Interviewer: The target is a CHRD domain-containing protein from a Chitinophagaceae bacterium.

Target sequence: MSSRLFTPFNIFKSGVIRVLAFASISLSMATGCSKDDQLTLRNEEFPITAVAGSGVSGTVFIAENLDSTFTITVKLNSTVKDTVHIMNIYNSGQSGNADISVKLVDIIGTGSAAIGETKNITQIIQNTGNYESVNYDEVLRNSKTLKVFYSKNQPDSLIAMATVGR

Starting minibinder: QELVDLIKNQDSDGFNSFLNVFSKESRKSFRKIIKLAKKPGGKKAVKKEEKKFAKALKKDGLTIESVRQVLLNRQLQQ

Computed backbone of the complex, before any changes:
Amino acid sequence: MSSRLFTPFNIFKSGVIRVLAFASISLSMATGCSKDDQLTLRNEEFPITAVAGSGVSGTVFIAENLDSTFTITVKLNSTVKDTVHIMNIYNSGQSGNADISVKLVDIIGTGSAAIGETKNITQIIQNTGNYESVNYDEVLRNSKTLKVFYSKNQPDSLIAMATVGR
Amino acid sequence: QELVDLIKNQDSDGFNSFLNVFSKESRKSFRKIIKLAKKPGGKKAVKKEEKKFAKALKKDGLTIESVRQVLLNRQLQQ
Repeated sequence: MSSRLFTPFNIFKSGVIRVLAFASISLSMATGCSKDDQLTLRNEEFPITAVAGSGVSGTVFIAENLDSTFTITVKLNSTVKDTVHIMNIYNSGQSGNADISVKLVDIIGTGSAAIGETKNITQIIQNTGNYESVNYDEVLRNSKTLKVFYSKNQPDSLIAMATVGR
Repeated sequence: QELVDLIKNQDSDGFNSFLNVFSKESRKSFRKIIKLAKKPGGKKAVKKEEKKFAKALKKDGLTIESVRQVLLNRQLQQ
């Protein structure tokens, strides 16, 4: 039988071989691994960027839960050991100040990466101070700012921020 | 509290949103721990899988302690 079927150069140069490799990947994905990877209905992620050279960055994940609530999970890639980093999502404010829209769970720093999870959110706080019932789509509809501060003892020391939403 | 004890008291579907922060390897190992923690006598098997989980977490920049802290905070949010 032809040795051309066993040579990597023929495989590499053929568009038909690319299709076969893609089909093999698709078949593997169809064997049920997709169920293990579909853990939430929908989710989005937004980058958290360091402020003022803090070295604190990360990602915020917003995930829709089966009960129509949503969860906000923050992973910081670097944290300050034994320091309680406070975090919130803020409404758009006047004169540069903004009220808290969503209060997030604090992250206790480890000196390395750390995670803070705020589960099963159903409401946000409006600029009026009133609570508004919201779902996954509604919380993402208007972009808001996530801010991470150095500690409870230095609550004005901003170390990281993200724009969350569309 | 031990990781196994923190997991036993939580619904398996309640981990879905949390798993998004893990790489595929860490996610697979954590799911195995969830299953083992709910079996009779599973504590020893969980301890064995925790070693694999810790190794996978290191690639994510995480530790078993960082995961424990999330699960502890869930108890406080209830």

Designer: All structures and binding outcomes here are computed predictions, not measurements.

Interviewer: In the first round, does the binder attach better after F18Y+Q77R?

Designer: No, it is predicted to attach far less well. Binder F18 rests against target I115, and Q77 only grazes target V105. The variant has no reliable pose, so its contacts cannot tell us which change matters.

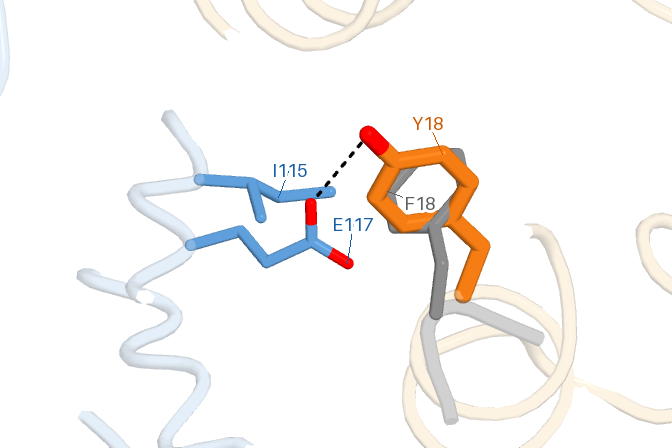
F18Y near target I115 and E117, with the old side chain gray, the new one orange and target residues blue. Dashes in these pictures mark polar contacts in a single prediction; the description keeps to bonds found in a majority of the models.

Interviewer: Does V21L reduce the binder's hold?

Designer: Yes, the predicted hold is weaker. Valine in the binder's second helix sits against target F61 and T73. Leucine keeps T73 but trades F61 for I115, suggesting that the shorter side chain fits better beside the aromatic ring.

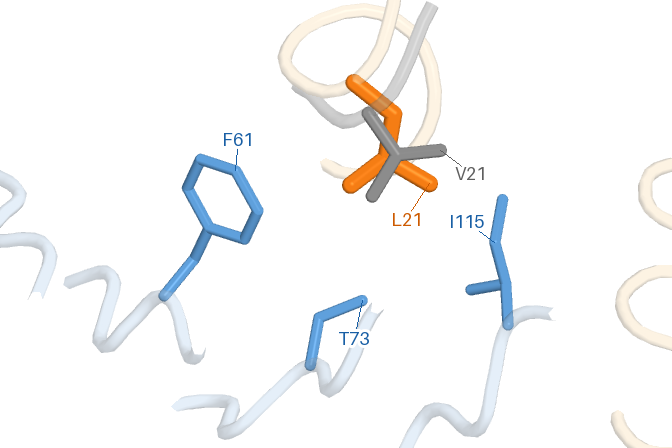
V21L with target F61, T73 and I115.

Interviewer: How does G14S+S17P compare: better, worse or equivalent?

Designer: A better binder by prediction, and it becomes the parent sequence. Proline keeps serine's contact with target T71 and adds T40, while S14 has no steady partner. Binder Q69 also gains packing and a backbone hydrogen bond at target I108. Proline's compact ring may suit this spot, but its effect isn't isolated.

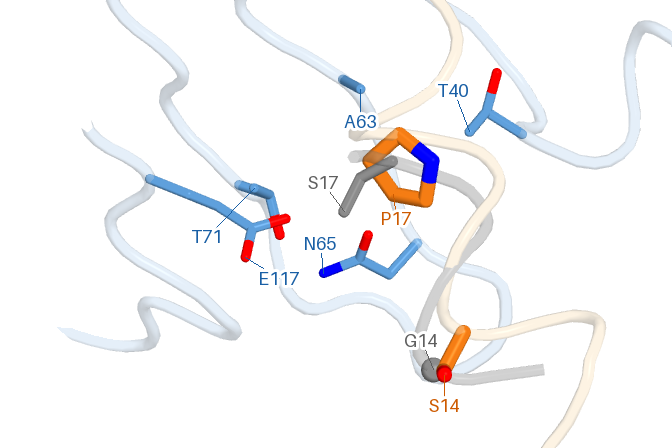
S17P and G14S with target T40, A63, N65, T71 and E117.

Interviewer: Is F18Y+G61A predicted to bind more strongly?

Designer: No, it appears to bind far more weakly. Tyrosine still meets target I115, but the binder's loop loses G61's backbone hydrogen bond to target A113, and Q69 leaves I108. The loop may need glycine's flexibility, or tyrosine's hydroxyl may be unwelcome.

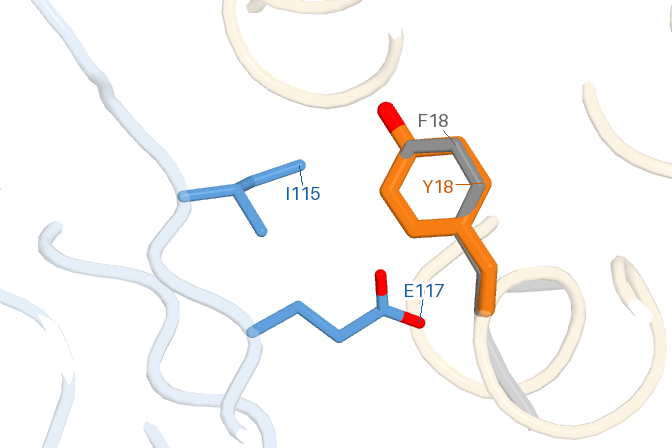
F18Y with target I115 and E117.

Interviewer: Does R31Y+R74I improve attachment?

Designer: No, modelled attachment is poorer. Binder R31 forms a salt bridge with target D37, and R74, in the fifth helix, forms one with target E117. Both disappear and the pose shifts. Isoleucine still lies against target E117 and K119, but cannot supply the charge pairing.

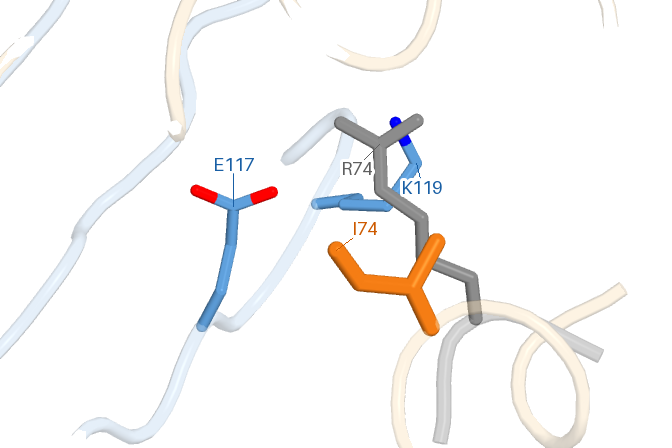
R74I with target E117 and K119.

Interviewer: Does R31K+R74E loosen the hold?

Designer: Yes, the computed hold is greatly reduced. Lysine keeps the positive charge but finds no steady contact, while E74 puts a negative charge beside target E117. Repulsion replacing attraction could explain the larger loss, although position 31 changes in both rounds.

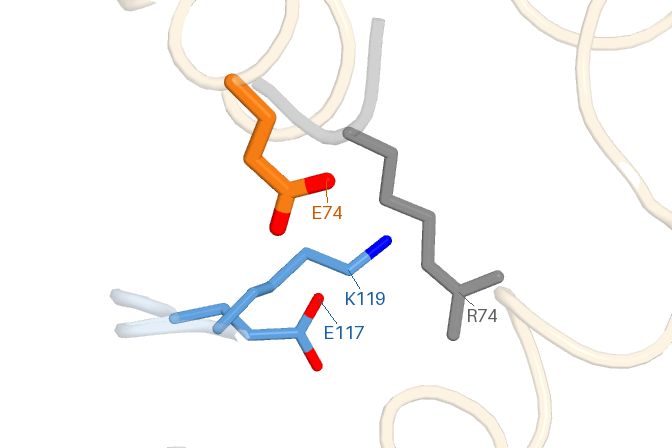
R74E with target E117 and K119.

Interviewer: What is the verdict on V70I+N73R?

Designer: A much worse binder, as predicted. In the fifth helix, I70 keeps valine's contact with target I115 but loses E117. N73 hardly reaches the target, whereas R73 bonds to the backbone of target D106 and leans on I108. Binder Q69 loses its grip on I108, so the arginine may be displacing an existing interaction.

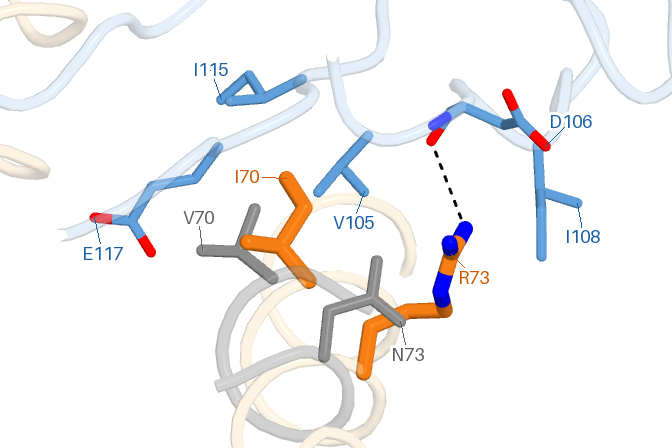
N73R and V70I with target V105, D106, I108, I115 and E117.

Interviewer: Should we expect stronger binding from S66D?

Designer: No, weaker binding is expected. Serine brushes target A113 and A114, and aspartate brushes only A113. Binder Q69 again loses target I108. A charged group probably sits poorly beside these small nonpolar residues.

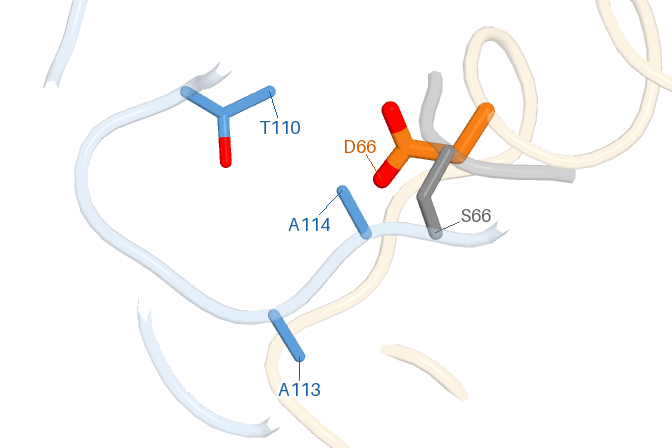
S66D with target T110, A113 and A114.

Interviewer: Does the binder attach better with D13Q+L62K?

Designer: No, predicted attachment is far worse, with no dependable pose. In the parent sequence, D13 only skims target L39 and L66, but L62 in the loop nestles against target K75, A113 and I115. Lysine would bring a positive charge to that largely nonpolar patch, near another lysine, making it the likelier cause.

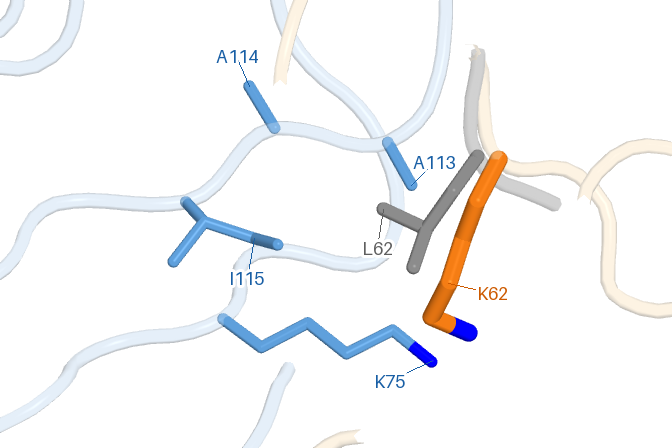
L62K laid onto the parent sequence's pose, with target K75, A113, A114 and I115.

Interviewer: Does K35R+L62A weaken the hold?

Designer: Yes, the modelled hold is much weaker. Neither residue at binder position 35 steadily touches the target. Alanine at 62 loses target I115 and scarcely reaches K75 and A113, so it is probably too small to fill leucine's place.

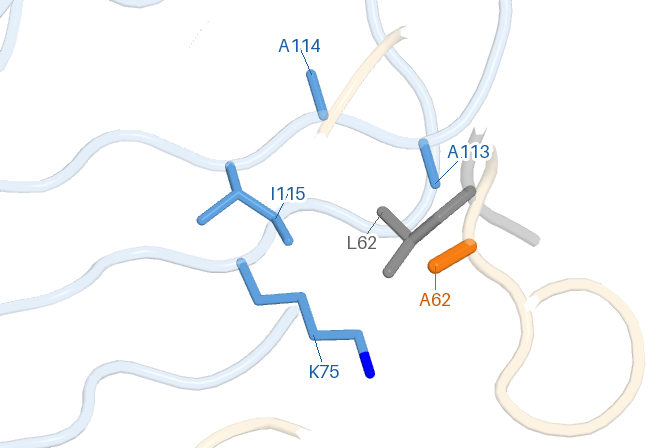
L62A with target K75, A113, A114 and I115.

Interviewer: Is N20L better, worse or equivalent?

Designer: It is a better predicted binder and becomes the parent sequence. Asparagine in the second helix already touches target F61. Leucine keeps that contact and adds target N43. A nonpolar side chain plausibly suits the aromatic ring better, and this change comes alone, so the credit is clear.

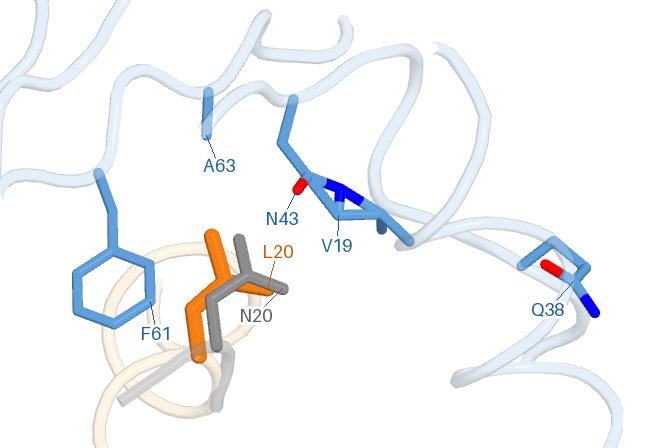
N20L with target V19, Q38, N43, F61 and A63.

Interviewer: Is P17K+R27N predicted to bind more tightly?

Designer: No, it appears to bind far more weakly. Lysine keeps target T71 and trades T40 for A63, N65 and a hydrogen bond to the E64 backbone, while binder N16 loses target L39. Position 27 has no steady contact before or after. The new contacts may not make up for losing proline's compact fit.

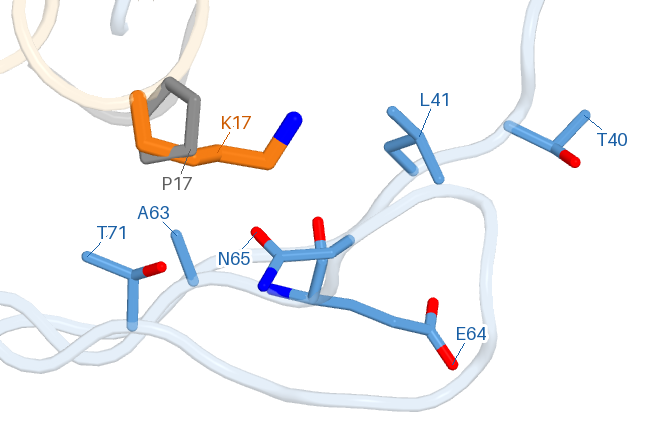
P17K with target T40, L41, A63, E64, N65 and T71.

Interviewer: Does N16S+Q69R make the binder attach better?

Designer: No, it is predicted to attach less well. Serine stays against target L39 and adds a hydrogen bond to its backbone. Arginine keeps glutamine's interactions with target I108, adds a bond to the G109 backbone and touches T110. These contacts don't explain the decline.

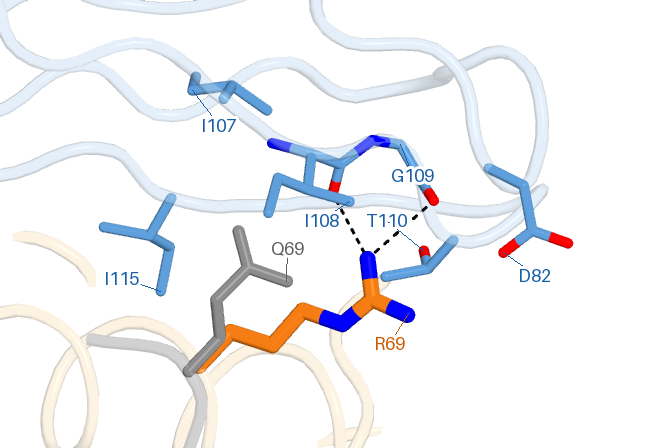
Q69R with target D82, I107, I108, G109, T110 and I115.

Interviewer: Does K24A+Q69R reduce the hold?

Designer: No, the predicted hold is about the same, and the parent sequence stays. Binder position 24 has no steady partner either way. R69 lies against target I108 without glutamine's hydrogen bond. Arginine seems tolerable here, which casts suspicion on N16S in the previous round without proving it responsible.

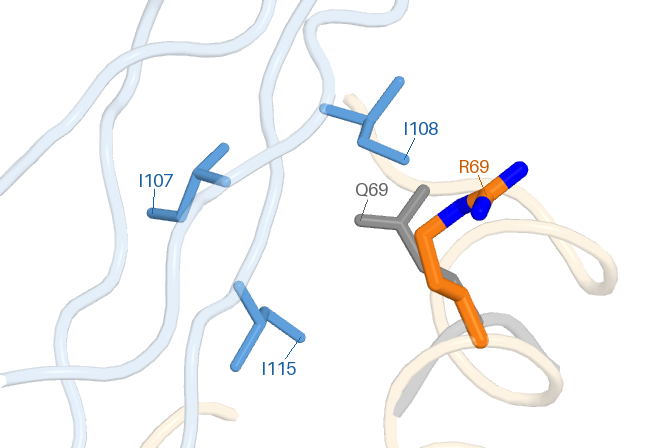
Q69R with target I107, I108 and I115.

Interviewer: How do you rate N16E+Q69N?

Designer: A better binder in the model, and the new parent sequence. Position 16 switches from target L39 to L41, which binder P17 now touches too. N69 gives up the hydrogen bond and only grazes target I108 and T110, but binder E65 settles against T110 and S66 against A114. The gain may come from this broader adjustment, and neither change can claim it alone.

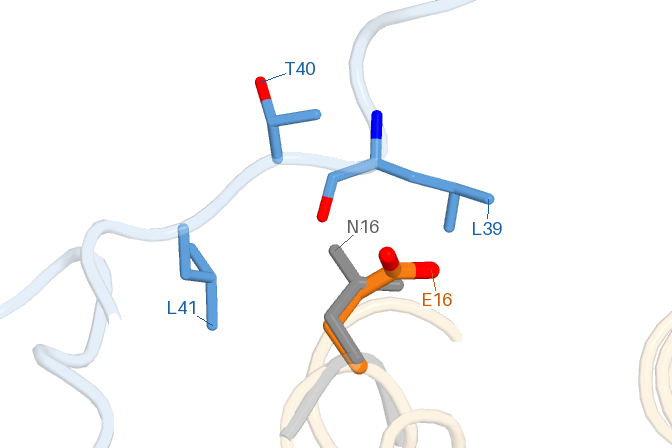
N16E with target L39, T40 and L41.

Interviewer: Is R27K+L62F expected to bind more strongly?

Designer: No, it appears weaker in the prediction. Lysine loses the contact R27 now makes with target L39. Phenylalanine keeps leucine's partners and adds target A114, but binder D60 loses its backbone hydrogen bond to target K75, and E16 leaves L41. The larger ring may crowd the loop, though R27K could also contribute.

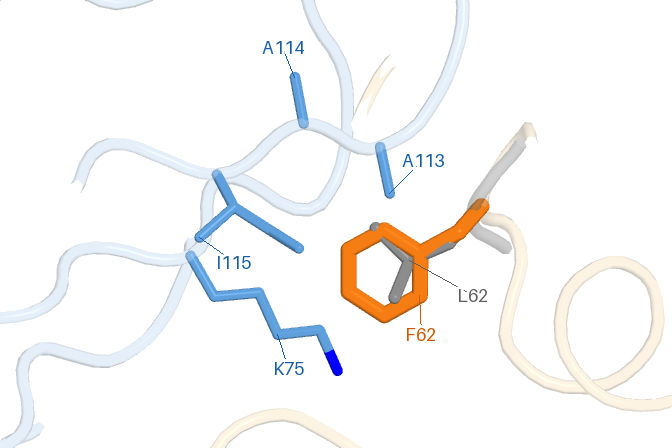
L62F with target K75, A113, A114 and I115.

Interviewer: Which design is best overall?

Designer: The one carrying G14S+N16E+S17P+N20L+Q69N. It is predicted to bind far better than the start, with a confidently modelled interface.

Its sequence is: QELVDLIKNQDSDSFEPFLLVFSKESRKSFRKIIKLAKKPGGKKAVKKEEKKFAKALKKDGLTIESVRNVLLNRQLQQ

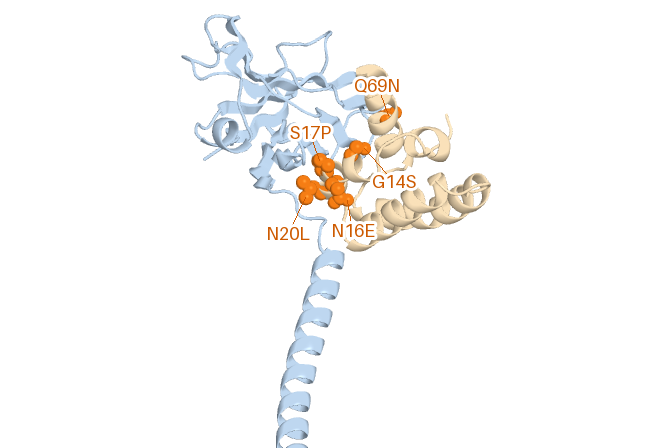
The whole final complex, with the target pale blue, the binder pale orange and side chains that differ from the start as orange spheres.

Interviewer: What does this target want from a binder?

Designer: The predictions favor well-fitted nonpolar side chains against its strands. In the binder's second helix, that means P17 on target L41 and T71, F18 on I115, and L20 and V21 on F61. E16 and L19 cover target L41 and L39, respectively.

In the binder's loop, they favor G61 for its backbone bond to target A113, and a medium-sized hydrophobic L62 against K75, A113 and I115. In the fifth helix, they favor a small, uncharged S66 by target A114, V70 on I115 and a positive R74 paired with E117.

The clearest changes to avoid are leucine at binder position 21 and aspartate at 66. Paired changes also argue, less directly, against tyrosine at 18, lysine at 17, a charged, tiny or bulky residue at 62, and losing the positive charge at 74. Extra hydrogen bonds alone do not reliably improve predicted binding, especially when existing contacts are lost along the way.